Scientist: The starting design is a 73-residue minibinder: SRAYEEAKRIARAAYDRLVEIGEEAGDYEAIQFYSNVFYVIKRTIEENPDDPEILRRAAEEMLEFVRRVEAAQ

Its target is a bacterial two-component response regulator: MKILFIEDHPLKQAQINKFVVENFSDCQIESKNSYISGLKELIKNHSNYDVLLLDISMPNYDISSEDSGGDWMPLAGKNILKEMYLRDIPTKAIVVTMHGSFDDGTKITELDSELKKEFSDNYIGYVFYSQLNEDWKDKICQLLKTFEK

Computed backbone of the complex, before any changes:
Amino acid sequence: MKILFIEDHPLKQAQINKFVVENFSDCQIESKNSYISGLKELIKNHSNYDVLLLDISMPNYDISSEDSGGDWMPLAGKNILKEMYLRDIPTKAIVVTMHGSFDDGTKITELDSELKKEFSDNYIGYVFYSQLNEDWKDKICQLLKTFEK
Amino acid sequence: SRAYEEAKRIARAAYDRLVEIGEEAGDYEAIQFYSNVFYVIKRTIEENPDDPEILRRAAEEMLEFVRRVEAAQ
Repeated sequence: MKILFIEDHPLKQAQINKFVVENFSDCQIESKNSYISGLKELIKNHSNYDVLLLDISMPNYDISSEDSGGDWMPLAGKNILKEMYLRDIPTKAIVVTMHGSFDDGTKITELDSELKKEFSDNYIGYVFYSQLNEDWKDKICQLLKTFEK
Repeated sequence: SRAYEEAKRIARAAYDRLVEIGEEAGDYEAIQFYSNVFYVIKRTIEENPDDPEILRRAAEEMLEFVRRVEAAQ
């Protein structure tokens, strides 16, 4: 199973990477840390991936010691799903979010309903991630299990 | 339908041209705006597969949008 993980939060990304690799044999994870880098990888190489793990909010470009990453994109993950739909990219996507609500007041349950309606060919569901508990571990395994052989 | 397939083809080719323009300029905010426009057009086409007038008008709107973007370069 090969996973593309589009996520800019270093600790969240590292914890999820470690857990998934430890719990799924022969699993490979490619990580991208921004909207643009993630989208470019999907456009070029989506056929190499079985599933996408996707945060909703991220910077436009990669952050480095020499680059601030450009503008923050509060709904970058939704925009990635939109681009996948527009380009007929068939990759299945799971949202992994730390937030129960977003800047416009939208709750994650409302976003989930919207994404299931608008991007039903790609969007599977979401996992709520928190550093304060391990509930996300069972949920991410449940959703990823369908991509195991 | 033939009108449905033609509208899909025209609108997608127009979108591919807009993406090319935005990439050549390095303007990813423009590409996101073009994507928002095409999203509306693509949904309209897919929701009206048997309405030749809606399909023709959707494709024409996308072509007109490309022409406006090209003229602004």

How does the binder sit?

Colleague: Mostly on its second helix, where F38, Y39 and K42 gather around target L86. From the first helix, R12 pairs with target D88 and Y15 hydrogen-bonds to target E83. All structures and outcomes here are computed, not measured.

Scientist: With that as the reference, is the binder improved by R12Y and N36D?

Colleague: It appears not; predicted binding worsens. D36 turns a hydrogen bond with target K82 into a salt bridge. Y12 hydrogen-bonds to target D88 but gives up arginine's salt bridge and its packing on target R87, probably the costlier change.

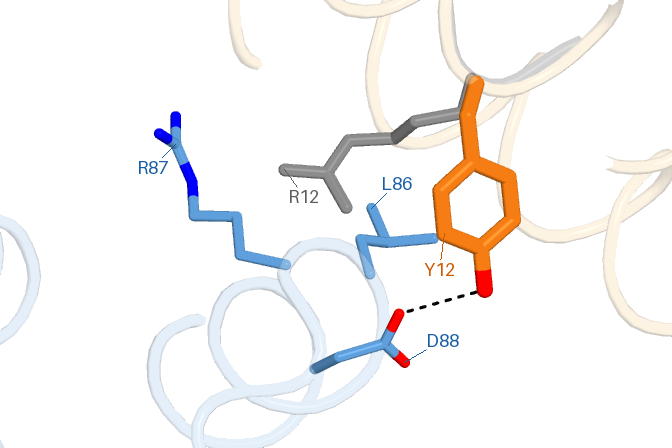
R12Y near target R87 and D88, with the old side chain gray, the new orange and target residues blue. Each close-up shows one of several predicted models, with close polar atoms joined by dashes; the description keeps to bonds found in a majority of the models.

Scientist: Is the R12K, S35T mutant a stronger binder?

Colleague: No, it's predicted to be far weaker, with no reliable pose. Lysine keeps the charge facing target D88, and threonine keeps a hydroxyl for target E83, so shape may matter at either site.

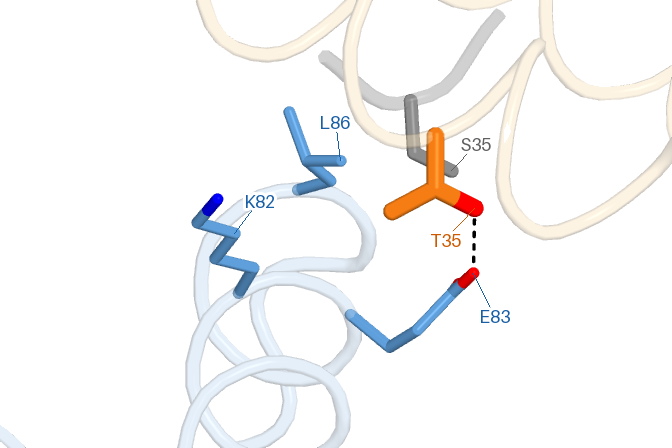
S35T beside target K82, E83 and L86.

Scientist: Is I31F with Q32I worth pursuing for binding?

Colleague: No, it's expected to bind worse, and its placement is uncertain. I31 has no steady target contact and Q32 only grazes target M73 and N79, so the old contacts don't explain it.

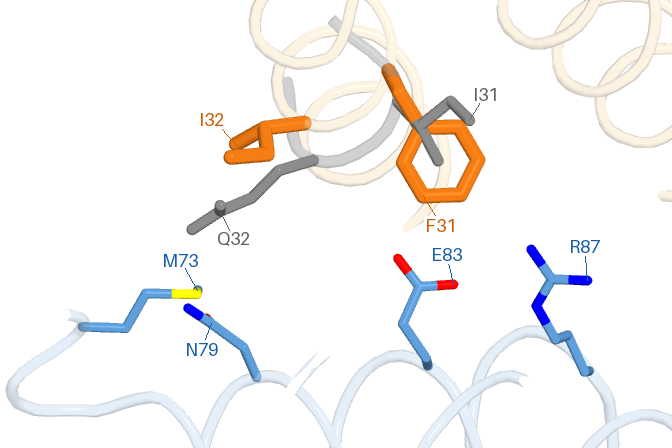
I31F and Q32I with target M73, N79 and E83.

Scientist: Would you expect Y15R and S35H to loosen the hold?

Colleague: Yes, greatly, and no convincing pose emerges. Both original residues hydrogen-bond to target E83, and Y15 also rests against target L86. Larger or charged replacements may disturb that arrangement.

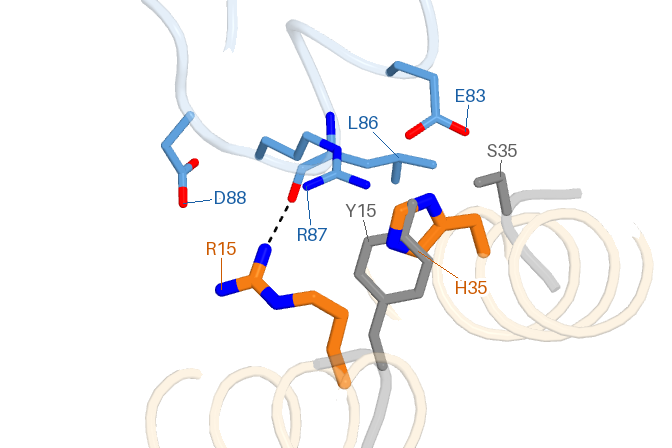
Y15R and S35H around target E83 and L86.

Scientist: Do Y28F and Q32L improve the binder?

Colleague: It appears not; predicted binding hardly changes. Y28 touches target I36, while F28 also reaches target Y35, N60 and M73, and L32 settles against target Y35. Broader contact brings no net gain.

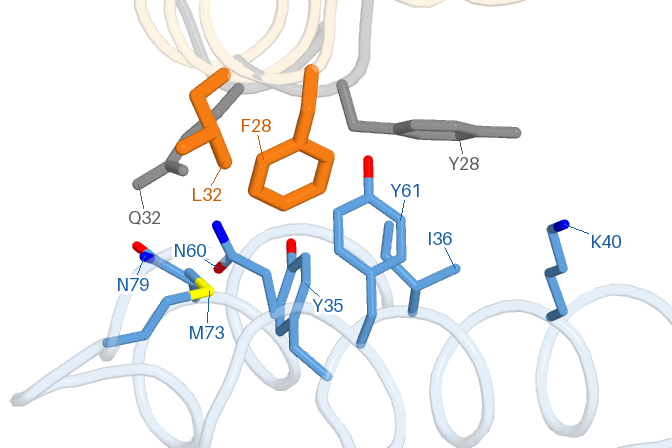
Y28F and Q32L among target Y35, I36, N60 and M73.

Scientist: Is the R12F, Y28S mutant stronger?

Colleague: No, it's modelled as much weaker, without a trustworthy pose. Phenylalanine cannot form a salt bridge with target D88, and serine offers little to pack against target I36. Either could be responsible.

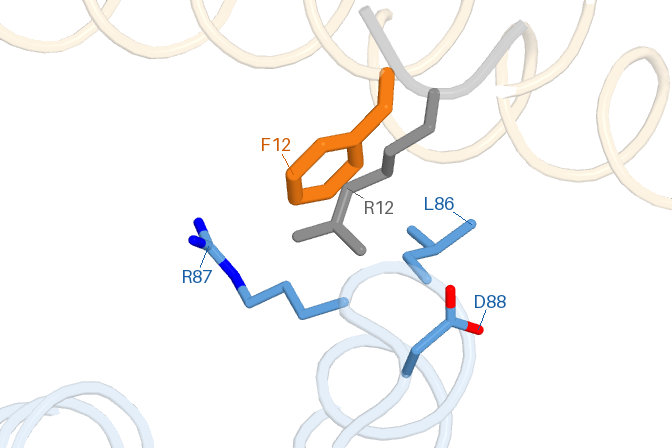
R12F near target R87 and D88.

Scientist: Is Q32F worth pursuing?

Colleague: Not for binding; the prediction is essentially unchanged. The ring lies against target N79, which glutamine only brushes, but a polar neighbour may offer it little reward.

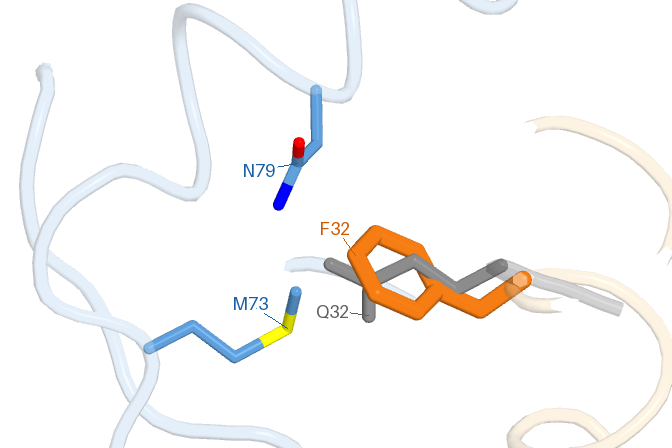
Q32F beside target M73 and N79.

Scientist: Would you expect Y28L to loosen the hold?

Colleague: No, it's predicted to tighten it, and this becomes the reference. Leucine keeps target I36 and adds target Y35 and N60. F28 reaches those too, so I suspect the difference lies in how the smaller side chain fits.

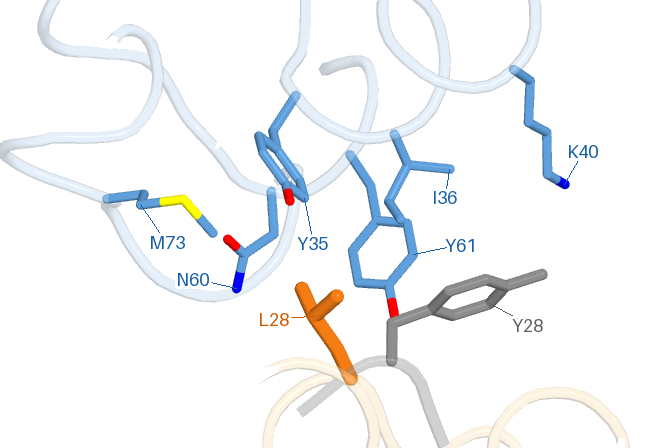
Y28L among target Y35, I36 and N60.

Scientist: Is the new reference improved by S35D and E46R?

Colleague: It appears not; computed binding worsens sharply and the pose becomes uncertain. Aspartate replaces a hydrogen-bond donor to target E83 with a like charge, while E46R removes the carboxylate that bonds to target Y85. Both could hurt.

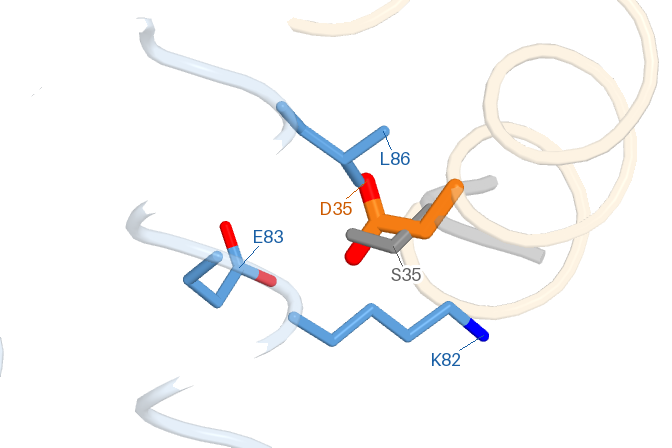
S35D near target K82 and E83.

Scientist: Is the N36D, Y39F mutant a stronger binder?

Colleague: Yes, stronger in the prediction, and both mutations carry forward. D36 upgrades the hydrogen bond with target K82 to a salt bridge. F39 keeps tyrosine's packing on target Y85, L86 and F119 and adds K82. Complementary charge and a greasier ring plausibly help, though neither is isolated.

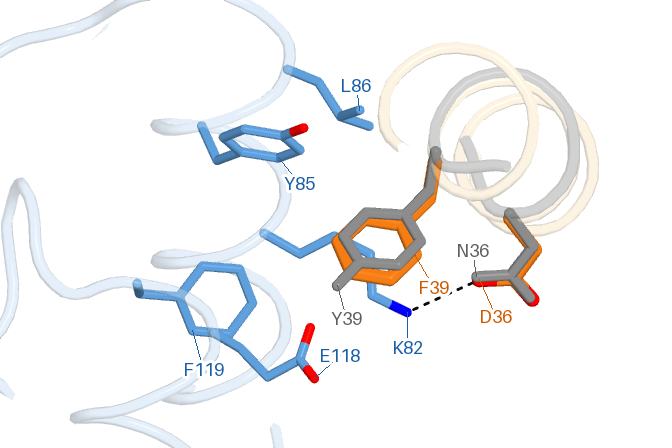
Y39F and N36D with target K82, Y85, L86 and F119.

Scientist: Is L28V worth pursuing?

Colleague: No, it's predicted to bind far worse. Valine retains target I36 but loses target Y35 and N60. It seems too short to span that patch.

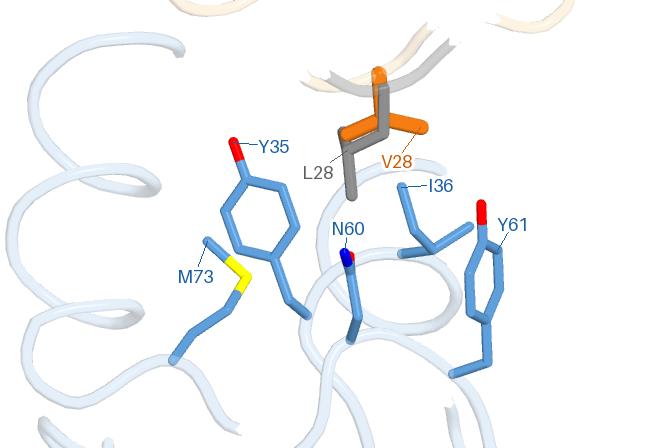
L28V near target Y35, I36 and N60.

Scientist: Would you expect F38I and E46K to loosen the hold?

Colleague: Yes, severely, leaving no dependable pose. In the reference, F38 leans on target L86 and E46 hydrogen-bonds to target Y85. Lysine cannot accept that bond, and isoleucine is less suited to a helix than many residues, but I can't apportion the loss.

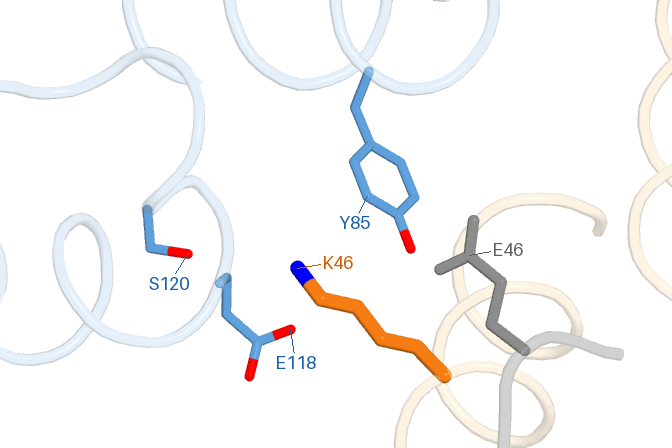
E46K beside target Y85 and E118.

Scientist: Does K42D improve the binder?

Colleague: It appears not; predicted binding falls steeply, with no settled pose. K42 lies along target Y85 and L86, hydrogen-bonds to the Y85 backbone and forms a salt bridge with target D88. Aspartate lacks that reach and probably repels D88.

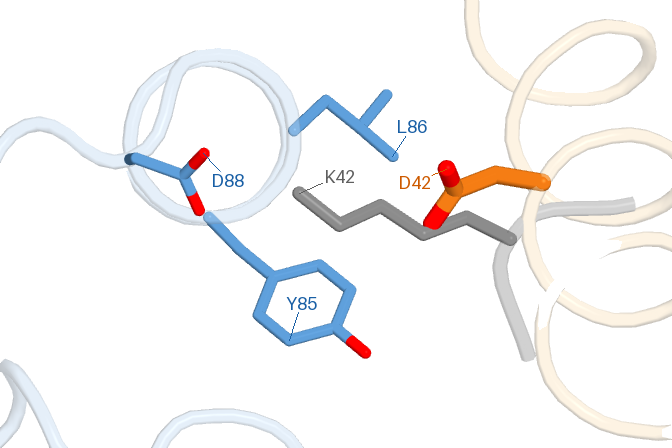
K42D by target Y85, L86 and D88.

Scientist: Is the Y15G, R43E mutant stronger?

Colleague: No, it's expected to be far weaker, and its position is unclear. Glycine removes the side chain touching target E83 and L86 and may destabilize the helix. R43 rests on target Y85 and pairs with target E118, which glutamate would likely repel.

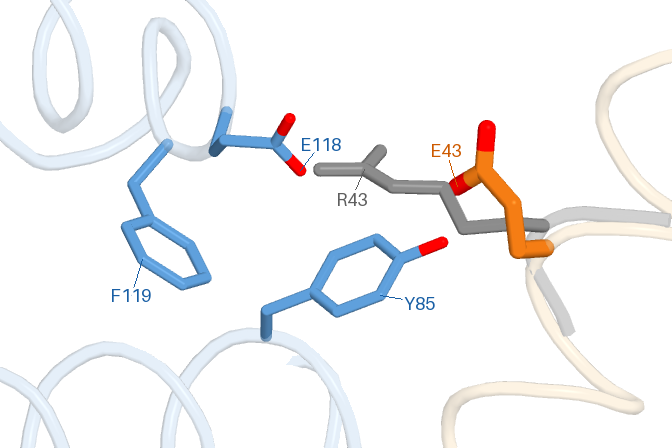
R43E, laid onto the earlier design's pose, near target Y85 and E118.

Scientist: Is R12Y with S35Y worth pursuing?

Colleague: No, modelled binding is far worse, and no pose is reliable. R12Y removes the charge that pairs with target D88, along with an arginine that bonds to the target R87 backbone. Tyrosine at binder position 35 may also be too bulky beside target E83.

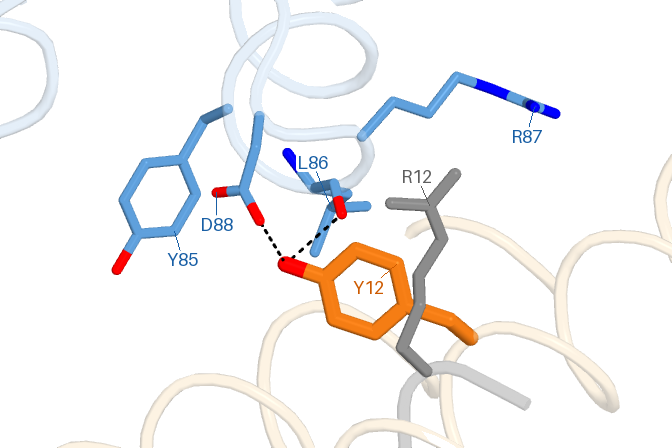
R12Y beside target L86, R87 and D88.

Scientist: Would you expect Q32T and F38N to loosen the hold?

Colleague: No, the predicted hold is about the same. T32, like glutamine, only skims target N79, and N38 still meets target L86, so a ring seems dispensable there. Elsewhere, gains and losses may cancel: Y15 gains a hydrogen bond to target R87, for example, while F39 trades target L86 for E118.

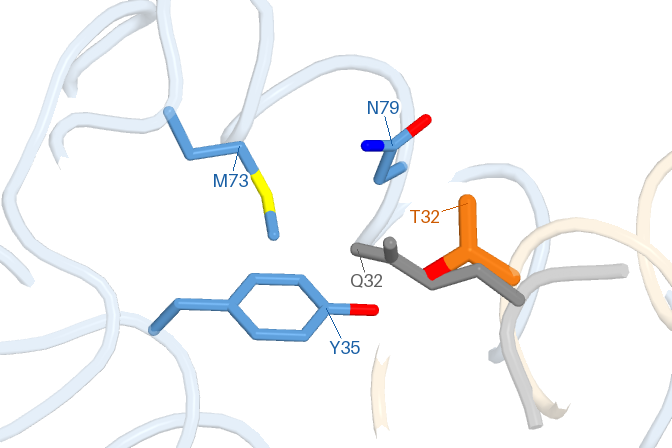
Q32T near target Y35, M73 and N79.

Scientist: Is the binder improved by A11S and Q32L?

Colleague: It appears so in the prediction, and both are kept. Neither alanine nor serine at position 11 holds a steady target contact. L32 turns a glancing touch on target Y35 into packing, the likelier explanation, although Q32L brings no net gain alongside Y28F and is never tested alone.

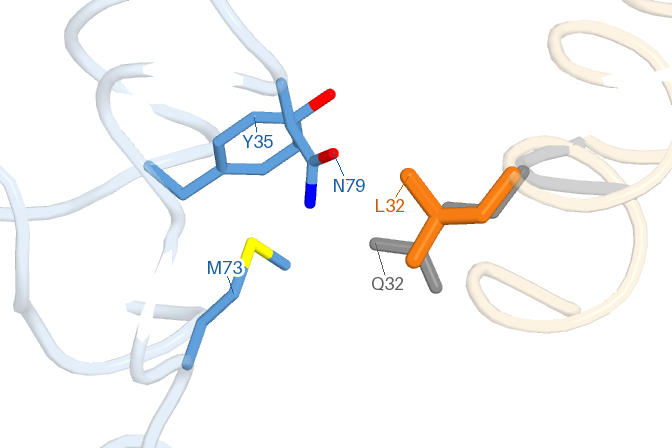
Q32L with target Y35, M73 and N79.

Scientist: Which design comes out best overall?

Colleague: That one, carrying A11S, Y28L, Q32L, N36D and Y39F. It is predicted to bind far better than the start, with a confidently modelled interface. Its sequence is: SRAYEEAKRISRAAYDRLVEIGEEAGDLEAILFYSDVFFVIKRTIEENPDDPEILRRAAEEMLEFVRRVEAAQ

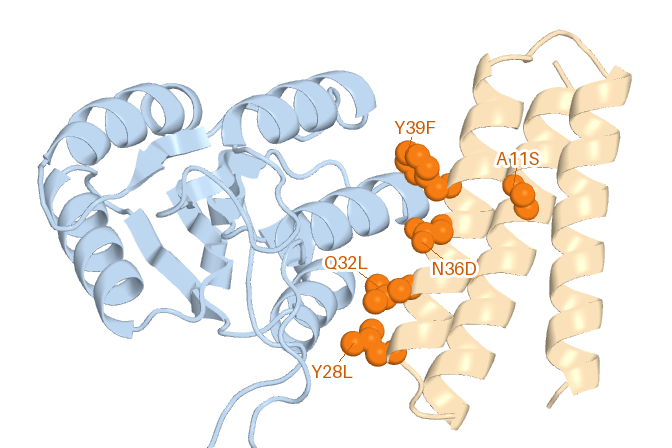
The final complex, with the target pale blue, the binder pale orange and side chains that differ from the start as orange spheres.

Scientist: So what does this target want from a binder?

Colleague: The predictions favor a nonpolar centre ringed by matched charges. Binder F39 covers target K82, Y85, L86 and F119, while leucines at binder positions 28 and 32 meet target Y35. Around them, the favored design has long, positive R12 and K42 facing target D88, R43 by target E118, and acidic D36 facing target K82. Y15 and the small S35 hydrogen-bond to target E83, and E46 to target Y85.

The clearest things to avoid are shortening L28 to valine and putting aspartate at 42. Every mutant altering binder position 12, 15, 35, 43 or 46 also fares worse in the predictions, though always with a second mutation, so those warnings are less certain. Binder positions 32 and 38 seem to tolerate more variety.